Student: The target is a xylose isomerase-like TIM barrel domain-containing protein from Bacteroidota: MGYHSHNFEFPPIEDIVPYDLLLERTDKELLKMEADLFWITKAGVDPVAYFQKHPGRFPLWHVKDMEKGSEQFAEVGHGIITFDRIFAARQLAGLKHWFVEQDQTSREPFESLAMSRDYILKKNY

The starting design is a 63-residue minibinder: QRYEEDVTEVIYFPDKARIIIARKYPNGIILFNIYAVSVEKLSDDEYYVIDKDGDEYVFRIRR

The predicted pose of the binder on its target:
Amino acid sequence: MGYHSHNFEFPPIEDIVPYDLLLERTDKELLKMEADLFWITKAGVDPVAYFQKHPGRFPLWHVKDMEKGSEQFAEVGHGIITFDRIFAARQLAGLKHWFVEQDQTSREPFESLAMSRDYILKKNY
Amino acid sequence: QRYEEDVTEVIYFPDKARIIIARKYPNGIILFNIYAVSVEKLSDDEYYVIDKDGDEYVFRIRR
């Protein structure tokens, strides 16, 4: 899929400053970025504040949730990330499409997928 | 622009102009949500989608 490029997944916290500088230094029409909601949150950044800083730069979101305490990946809707608030900012971010990735190497890959999907469908994002 | 993709599954929401596609790869699956202005089911295995920016997608279910 053309807009499914992974070249610009949001890096770990120690790399967020270079990524932020890249967005500030490039032509907004030439560079659109994937926003990984888990990694933005893990970097200690509020995703909505990040969208306010770089409006229109995030047409593609990687939707992941975070487990309280451990900060491991959680199924969407089963962690601490406030998706209602984040999706309310979709126009500011320039949201075009979003996706959920489920790793089938886990012991319960289809159950994890179903949990995330069911939450998403209930919220109607 | 115009995109063509083989996918493993399509979930179509006709009353919401919205489509979710699934693409399987060896170690996982991706669910991909597209906000659309139109979604047309061309056949049992083929969907034509125009998104809110006018980009066109043809998704073909590959078994």

Where do they meet?

Tutor: The binder's third strand pairs backbone to backbone with the target's W98, V100 and Q102. Its side chains reach the target's helix at L113, R117 and L121, and the chain end at N124 and Y125. All structures and outcomes here are computed predictions, untested by experiment.

Student: Would I34S/D55G make a stronger or weaker candidate?

Tutor: Weaker, the prediction suggests. Binder I34 rests against target H97, and binder D55 forms a salt bridge with target K96. Serine offers less packing surface and glycine has no charge, which may explain why the mutant finds no reliable pose.

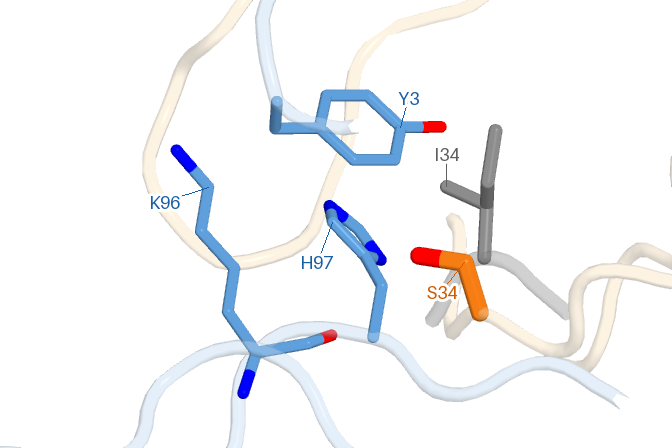
I34S overlaid on the earlier pose near target Y3, K96 and H97, with old side chains gray, new ones orange and target residues blue. Here and below, any dashes link polar atoms that lie close in one sampled model; the text follows the consensus of the predictions, so the two can differ.

Student: Is E5Y/R18K/L31F predicted to be the better binder?

Tutor: No, predicted worse. Binder E5 has no lasting contact, but R18 hydrogen-bonds to target N124 and the Y125 backbone, and L31 lies against target L113 and R117. Lysine has fewer hydrogen-bond donors and phenylalanine may crowd the helix, though the mutant's placement is too uncertain to tell.

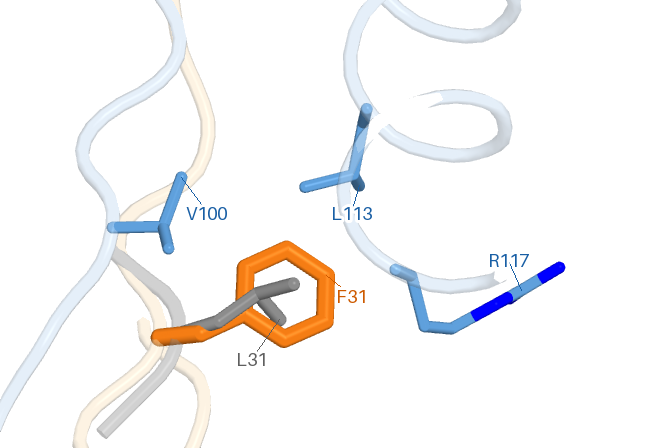
L31F overlaid on the earlier pose, with target V100, L113 and R117.

Student: Would one expect L31Y/Y35N/D53E to bind less well than the running best?

Tutor: Yes, weaker binding is expected, with no dependable pose. The binder's Y35 ring lies against target L95, W98 and Y125, a span asparagine probably cannot cover. The other changes enlarge L31 and lengthen D53, a salt-bridge partner of target K96, so the blame is unclear.

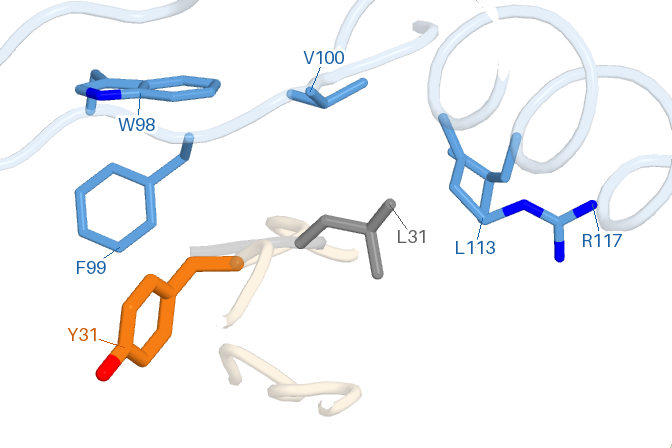
L31Y with target W98, V100, L113 and R117.

Student: Is K16L/N33Q/Y35T a downgrade?

Tutor: Yes, a predicted downgrade. In the running best, binder K16 hydrogen-bonds to target N124, N33 sits against target W98, and Y35 hydrogen-bonds to W98 and the Y125 backbone. Leucine's side chain cannot hydrogen-bond, glutamine is longer, and threonine lacks tyrosine's reach. Any could unsettle the pose, which becomes uncertain.

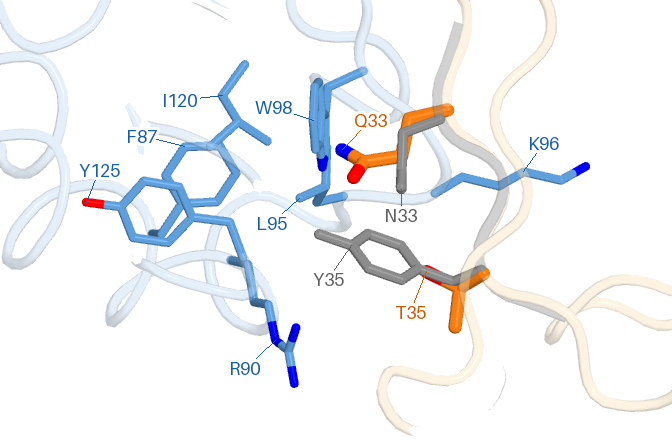
Y35T and N33Q overlaid on the earlier pose, with target L95, W98 and Y125.

Student: Does I21M/F32A reduce affinity?

Tutor: No, predicted affinity stays about the same. Binder position 21 has no persistent contact either way. F32 touches target L60 and F99, while alanine keeps only F99, so the large ring seems dispensable here. The running best is unchanged.

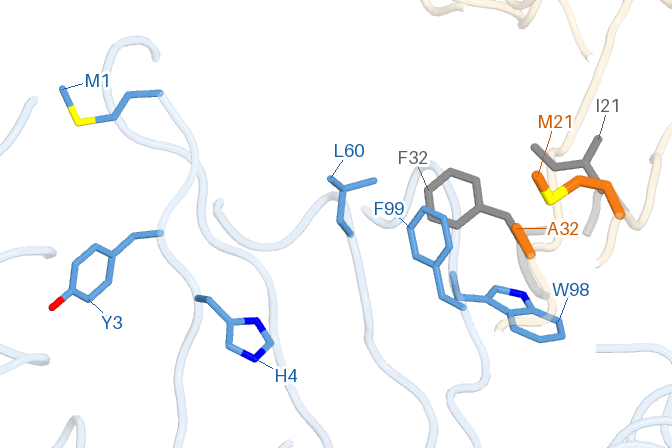
F32A and I21M, with target L60, W98 and F99.

Student: Does I21L/Y25W/Y35N improve recognition of the target?

Tutor: No, predicted recognition worsens, and the binder cannot be placed reliably. Of these binder residues, only Y35 holds the target steadily. Losing its ring and hydroxyl is the likeliest cause, although the other changes could affect the binder's own fold.

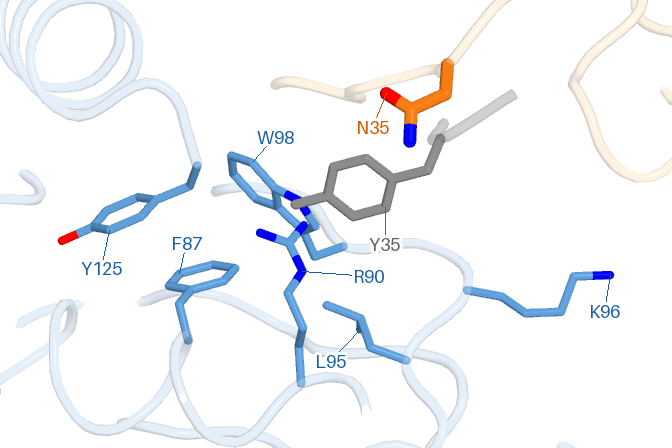
Y35N with target L95, W98 and Y125.

Student: Is I29G/D51N a stronger or weaker candidate?

Tutor: Weaker, by prediction, and without a clear pose. Binder I29 pairs with the backbone of target Q102 and touches L113, while binder D51 engages target K96 and H97. Glycine may loosen the pairing strand, and neutral asparagine cannot keep the K96 salt bridge.

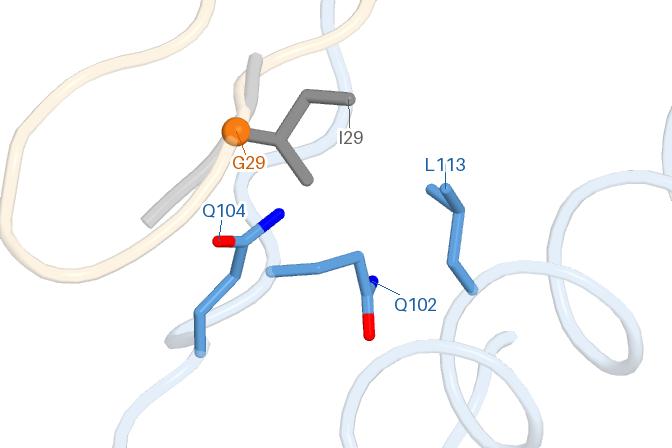
I29G overlaid on the earlier pose, with target Q102, Q104 and L113.

Student: Is Y35W/Y57E predicted to bind better?

Tutor: No, predicted worse, with the docking left in doubt. Tryptophan keeps binder position 35 aromatic, but is bulkier and lacks the hydroxyl. Binder Y57 leans on target Y3 and hydrogen-bonds to H97, and glutamate removes that ring. Either change could be responsible.

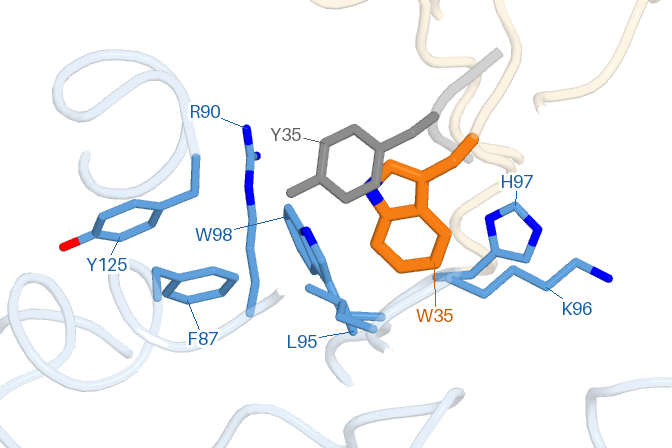
Y35W overlaid on the earlier pose, with target L95, W98 and Y125.

Student: Should I anticipate poorer binding from I20V/I30T/L31E?

Tutor: Yes, weaker binding is anticipated. Binder I20 grazes target L121, I30 covers target F99 and E101, and L31 meets L113 and R117. All three changes reduce hydrophobic surface, which may matter collectively. No trustworthy pose shows what the new side chains do.

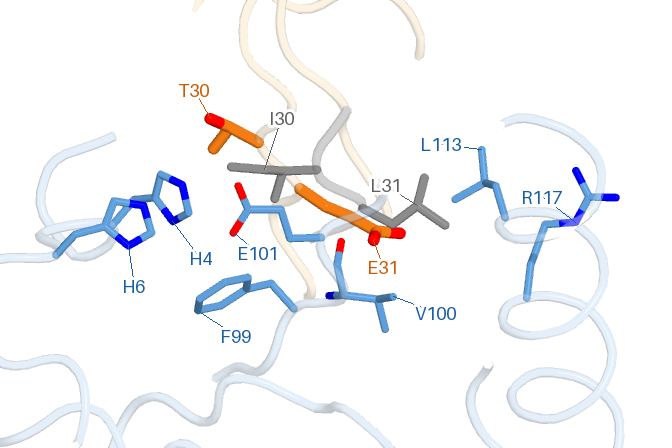
L31E and I30T overlaid on the earlier pose, with target F99, E101, L113 and R117.

Student: Should Y25V/N27H/F32Y be considered a downgrade?

Tutor: Yes, a computed downgrade, and its pose is unresolved. Binder Y25 has no steady partner, N27 bonds through its backbone to target Q104, and F32 lies by target L60 and F99. Histidine might reshape the loop, or the added hydroxyl might fit poorly, but the contacts don't settle it.

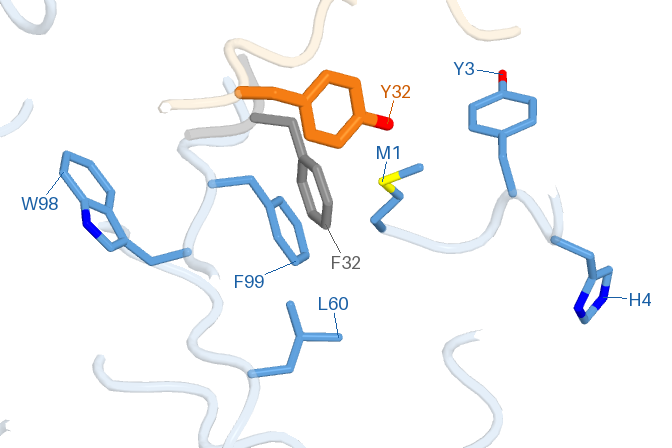
F32Y with target L60, W98 and F99.

Student: Does I11F/I29A lower affinity?

Tutor: No, it raises predicted affinity greatly and becomes the running best. Binder I11 only brushes target R117, whereas F11 packs against it, and aromatic rings suit arginine's flat, charged end. A29 keeps the Q102 backbone bond and the L113 contact, but loses its packing on Q102.

The binder also shifts: its I20 and K24 gain contact with target L121 and F110, while K16, Y35 and D51 each lose some packing. The new ring is a plausible cause of the gain, but neither change appears alone.

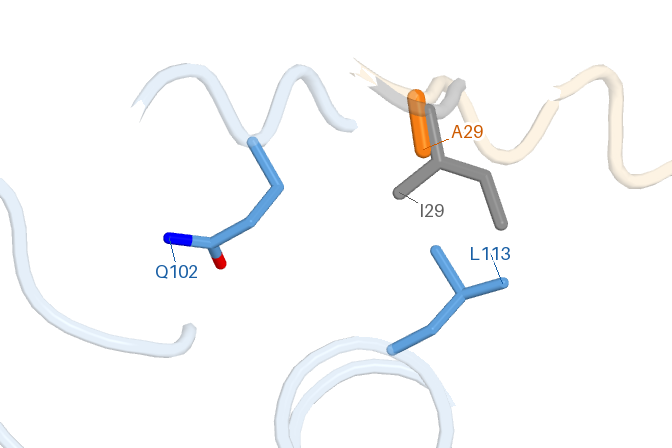
I29A with target Q102 and L113, the old binder overlaid on the new pose.

Student: Does Y3W/E5D/R18N improve recognition?

Tutor: No, modelled recognition worsens. Binder N18 still bonds to target N124 but misses the Y125 backbone, probably because it is shorter than arginine. Binder W3 loses the tyrosine's contact with target L21, and the pose moves, parting binder I20 from target L121. Neither a few new contacts nor relief from binder E5's repulsion with target D20 appears to compensate.

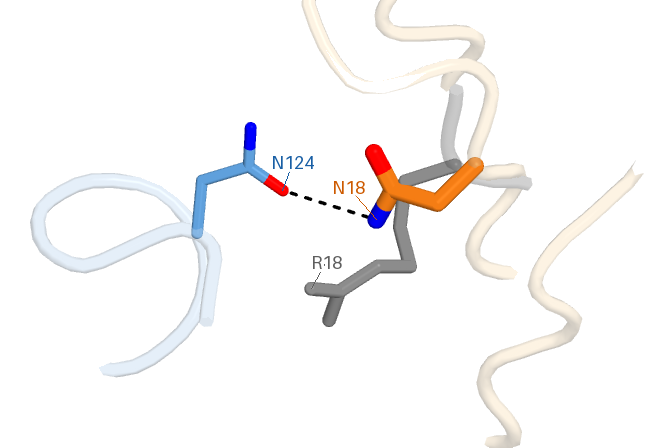
R18N with target N124, the old binder overlaid on the new pose.

Student: Would F13W/R18N/Y35M be stronger or weaker?

Tutor: Much weaker, the prediction says, with no credible pose. Binder F13 rests on target L121, R18 holds N124 and Y125, and Y35 now hydrogen-bonds to target R90, W98 and Y125. Methionine cannot replace that network, so enlarging one side chain while stripping two polar anchors plausibly releases this end of the interface.

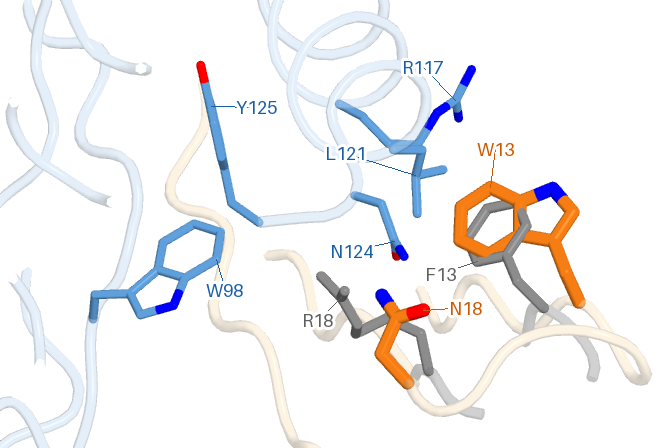
F13W and R18N overlaid on the earlier pose, with target L121, N124 and Y125.

Student: Is K24D/Y25M/D53M the better binder?

Tutor: No, predicted worse. Binder K24 lies against target F110, a contact the short aspartate loses. M25 gives up the tyrosine's light touch on target I16. Binder M53 gains packing on target K96, but apparently too little to offset those losses.

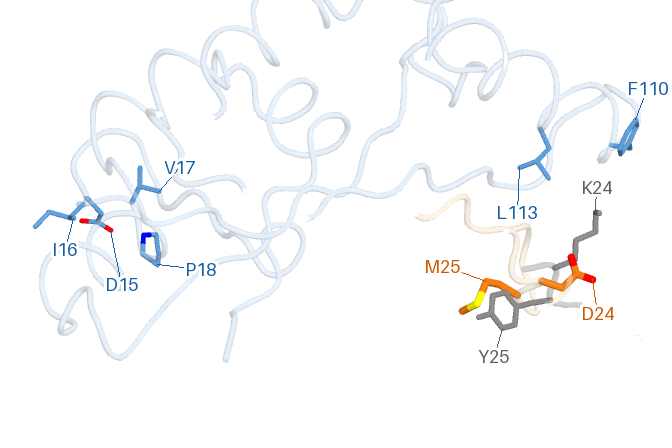
Y25M and K24D, with target I16 and F110.

Student: Would one anticipate A29I/I30R/L31E binding less well?

Tutor: No, better binding is anticipated, and this becomes the running best. Binder R30 keeps the F99 contact and adds salt bridges to target E9 and E101. E31 retains the V100 backbone bond and L113 contact, and forms a salt bridge with target R117, which leucine only packed against. The restored I29 reaches target F110, and as the pose shifts, binder K16 bonds to the target's L121 backbone.

Matching charges probably help. Yet L31E also appears in the earlier, weaker I20V/I30T/L31E, so its value may depend on its neighbours.

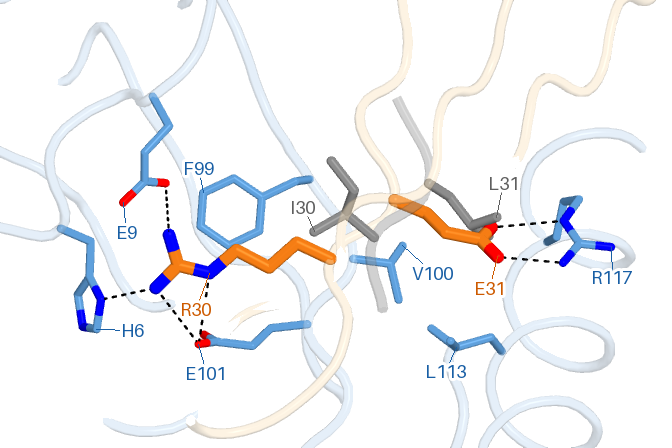
I30R and L31E, with target E9, F99, E101 and R117.

Student: Is R30I/E31L/N33D a downgrade?

Tutor: Yes, a large predicted downgrade, leaving the pose uncertain. The reversions remove the binder's salt bridges to target E9, E101 and R117. However, the previous running best manages with I30 and L31, so the new negative charge beside target W98 is also a suspect.

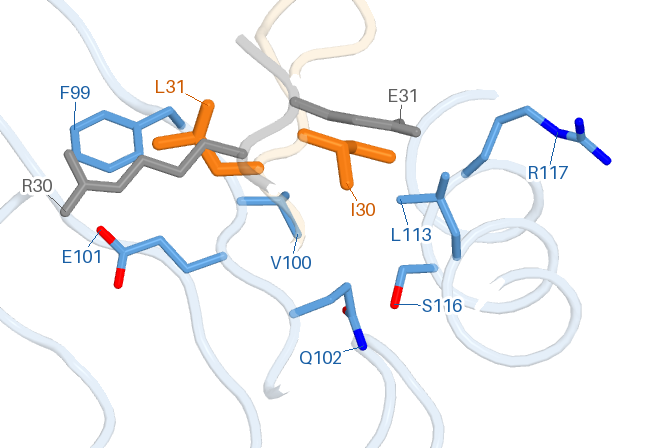
E31L and R30I, with target F99, E101, L113 and R117.

Student: Does E31Y/D51T reduce affinity?

Tutor: Yes, predicted affinity falls sharply. Binder Y31 packs against target V100, L113 and I120 but loses the R117 salt bridge. The binder shifts, and its K16 and R18 lose their bonds to the target backbone. Binder position 51 only skims target H97 either way, so the bulky, uncharged tyrosine seems the likelier cause.

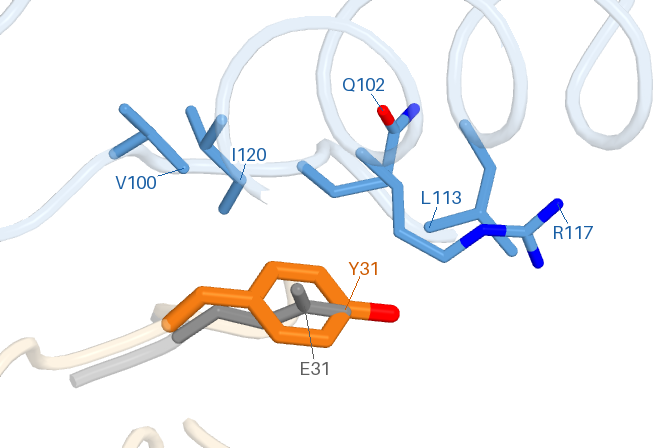
E31Y with target V100, L113, R117 and I120.

Student: Does Y3R/F13Y/G28A improve recognition?

Tutor: Yes, predicted recognition improves, and all three changes carry forward. In a shifted pose, binder Y13 keeps phenylalanine's contact with target L121 and adds R117. A28 sets a methyl against target E101, where glycine only grazed Q102. Binder R3 lightly touches target H6 and N7, where tyrosine had no steady partner. These small additions may work together.

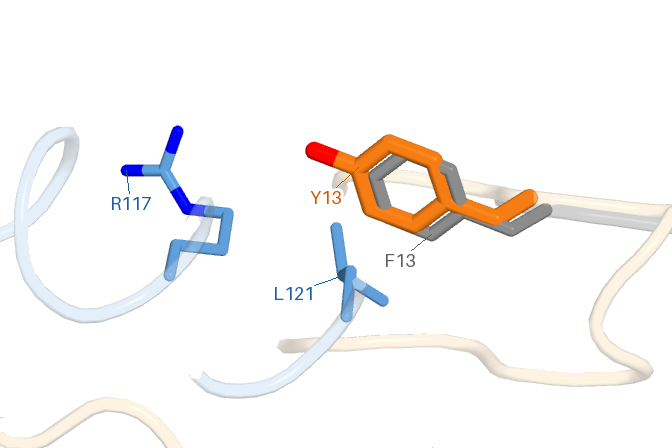
F13Y with target R117 and L121.

Student: Would R18W/R23N/N33I be a stronger or weaker candidate?

Tutor: Far weaker, by prediction. Binder W18 and I33 both gain packing on target I120, but W18 loses arginine's hydrogen bonds to N124 and Y125. Binder N23 loses contact with target F10, and I29 slides off target F110. Extra hydrophobic contact seems a poor exchange for those interactions.

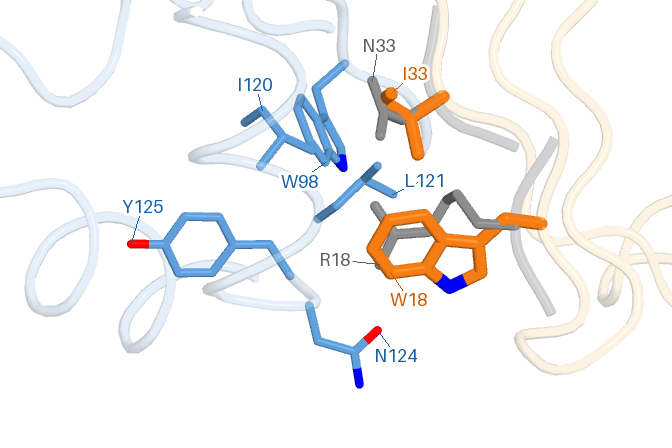
R18W and N33I, with target W98, I120, N124 and Y125.

Student: Which design is best overall?

Tutor: The one carrying Y3R/I11F/F13Y/G28A/I30R/L31E, with I29 back as it began. It is predicted to bind far better than the start, with a confidently modelled interface.

Its sequence is: QRREEDVTEVFYYPDKARIIIARKYPNAIREFNIYAVSVEKLSDDEYYVIDKDGDEYVFRIRR

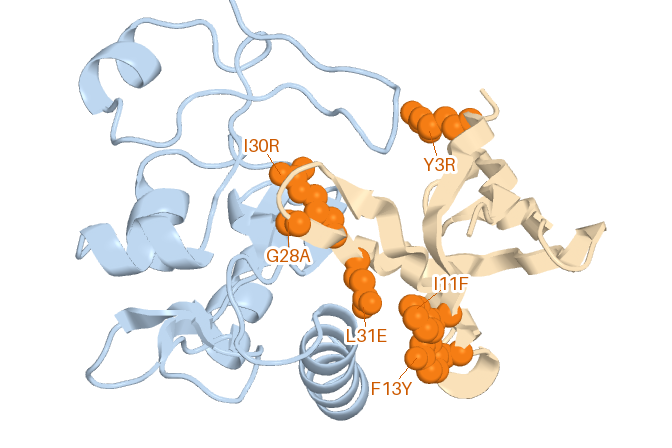
The final complex, with the target pale blue, the binder pale orange and side chains that differ from the start as orange spheres.

Student: What does this target want from a binder?

Tutor: The predictions favor a strand that pairs with target W98 and V100, with charges matched to its surroundings: binder R30 by target E101, and binder E31 by target R117. They also favor aromatic rings at binder 11 and 13 against target R117 and L121, and a hydrophobic side chain at 29 against L113. At the target's chain end, they favor the long hydrogen-bonding R18, and Y35, which also reaches target R90 and W98. The small, neutral N33 sits against W98, while binder 32 seems to tolerate a smaller side chain.

They disfavor large rings at binder 31, replacing R18, N33 or Y35, and trading polar anchors for hydrophobic bulk. Since every mutant combines changes, these preferences for individual positions remain inferences.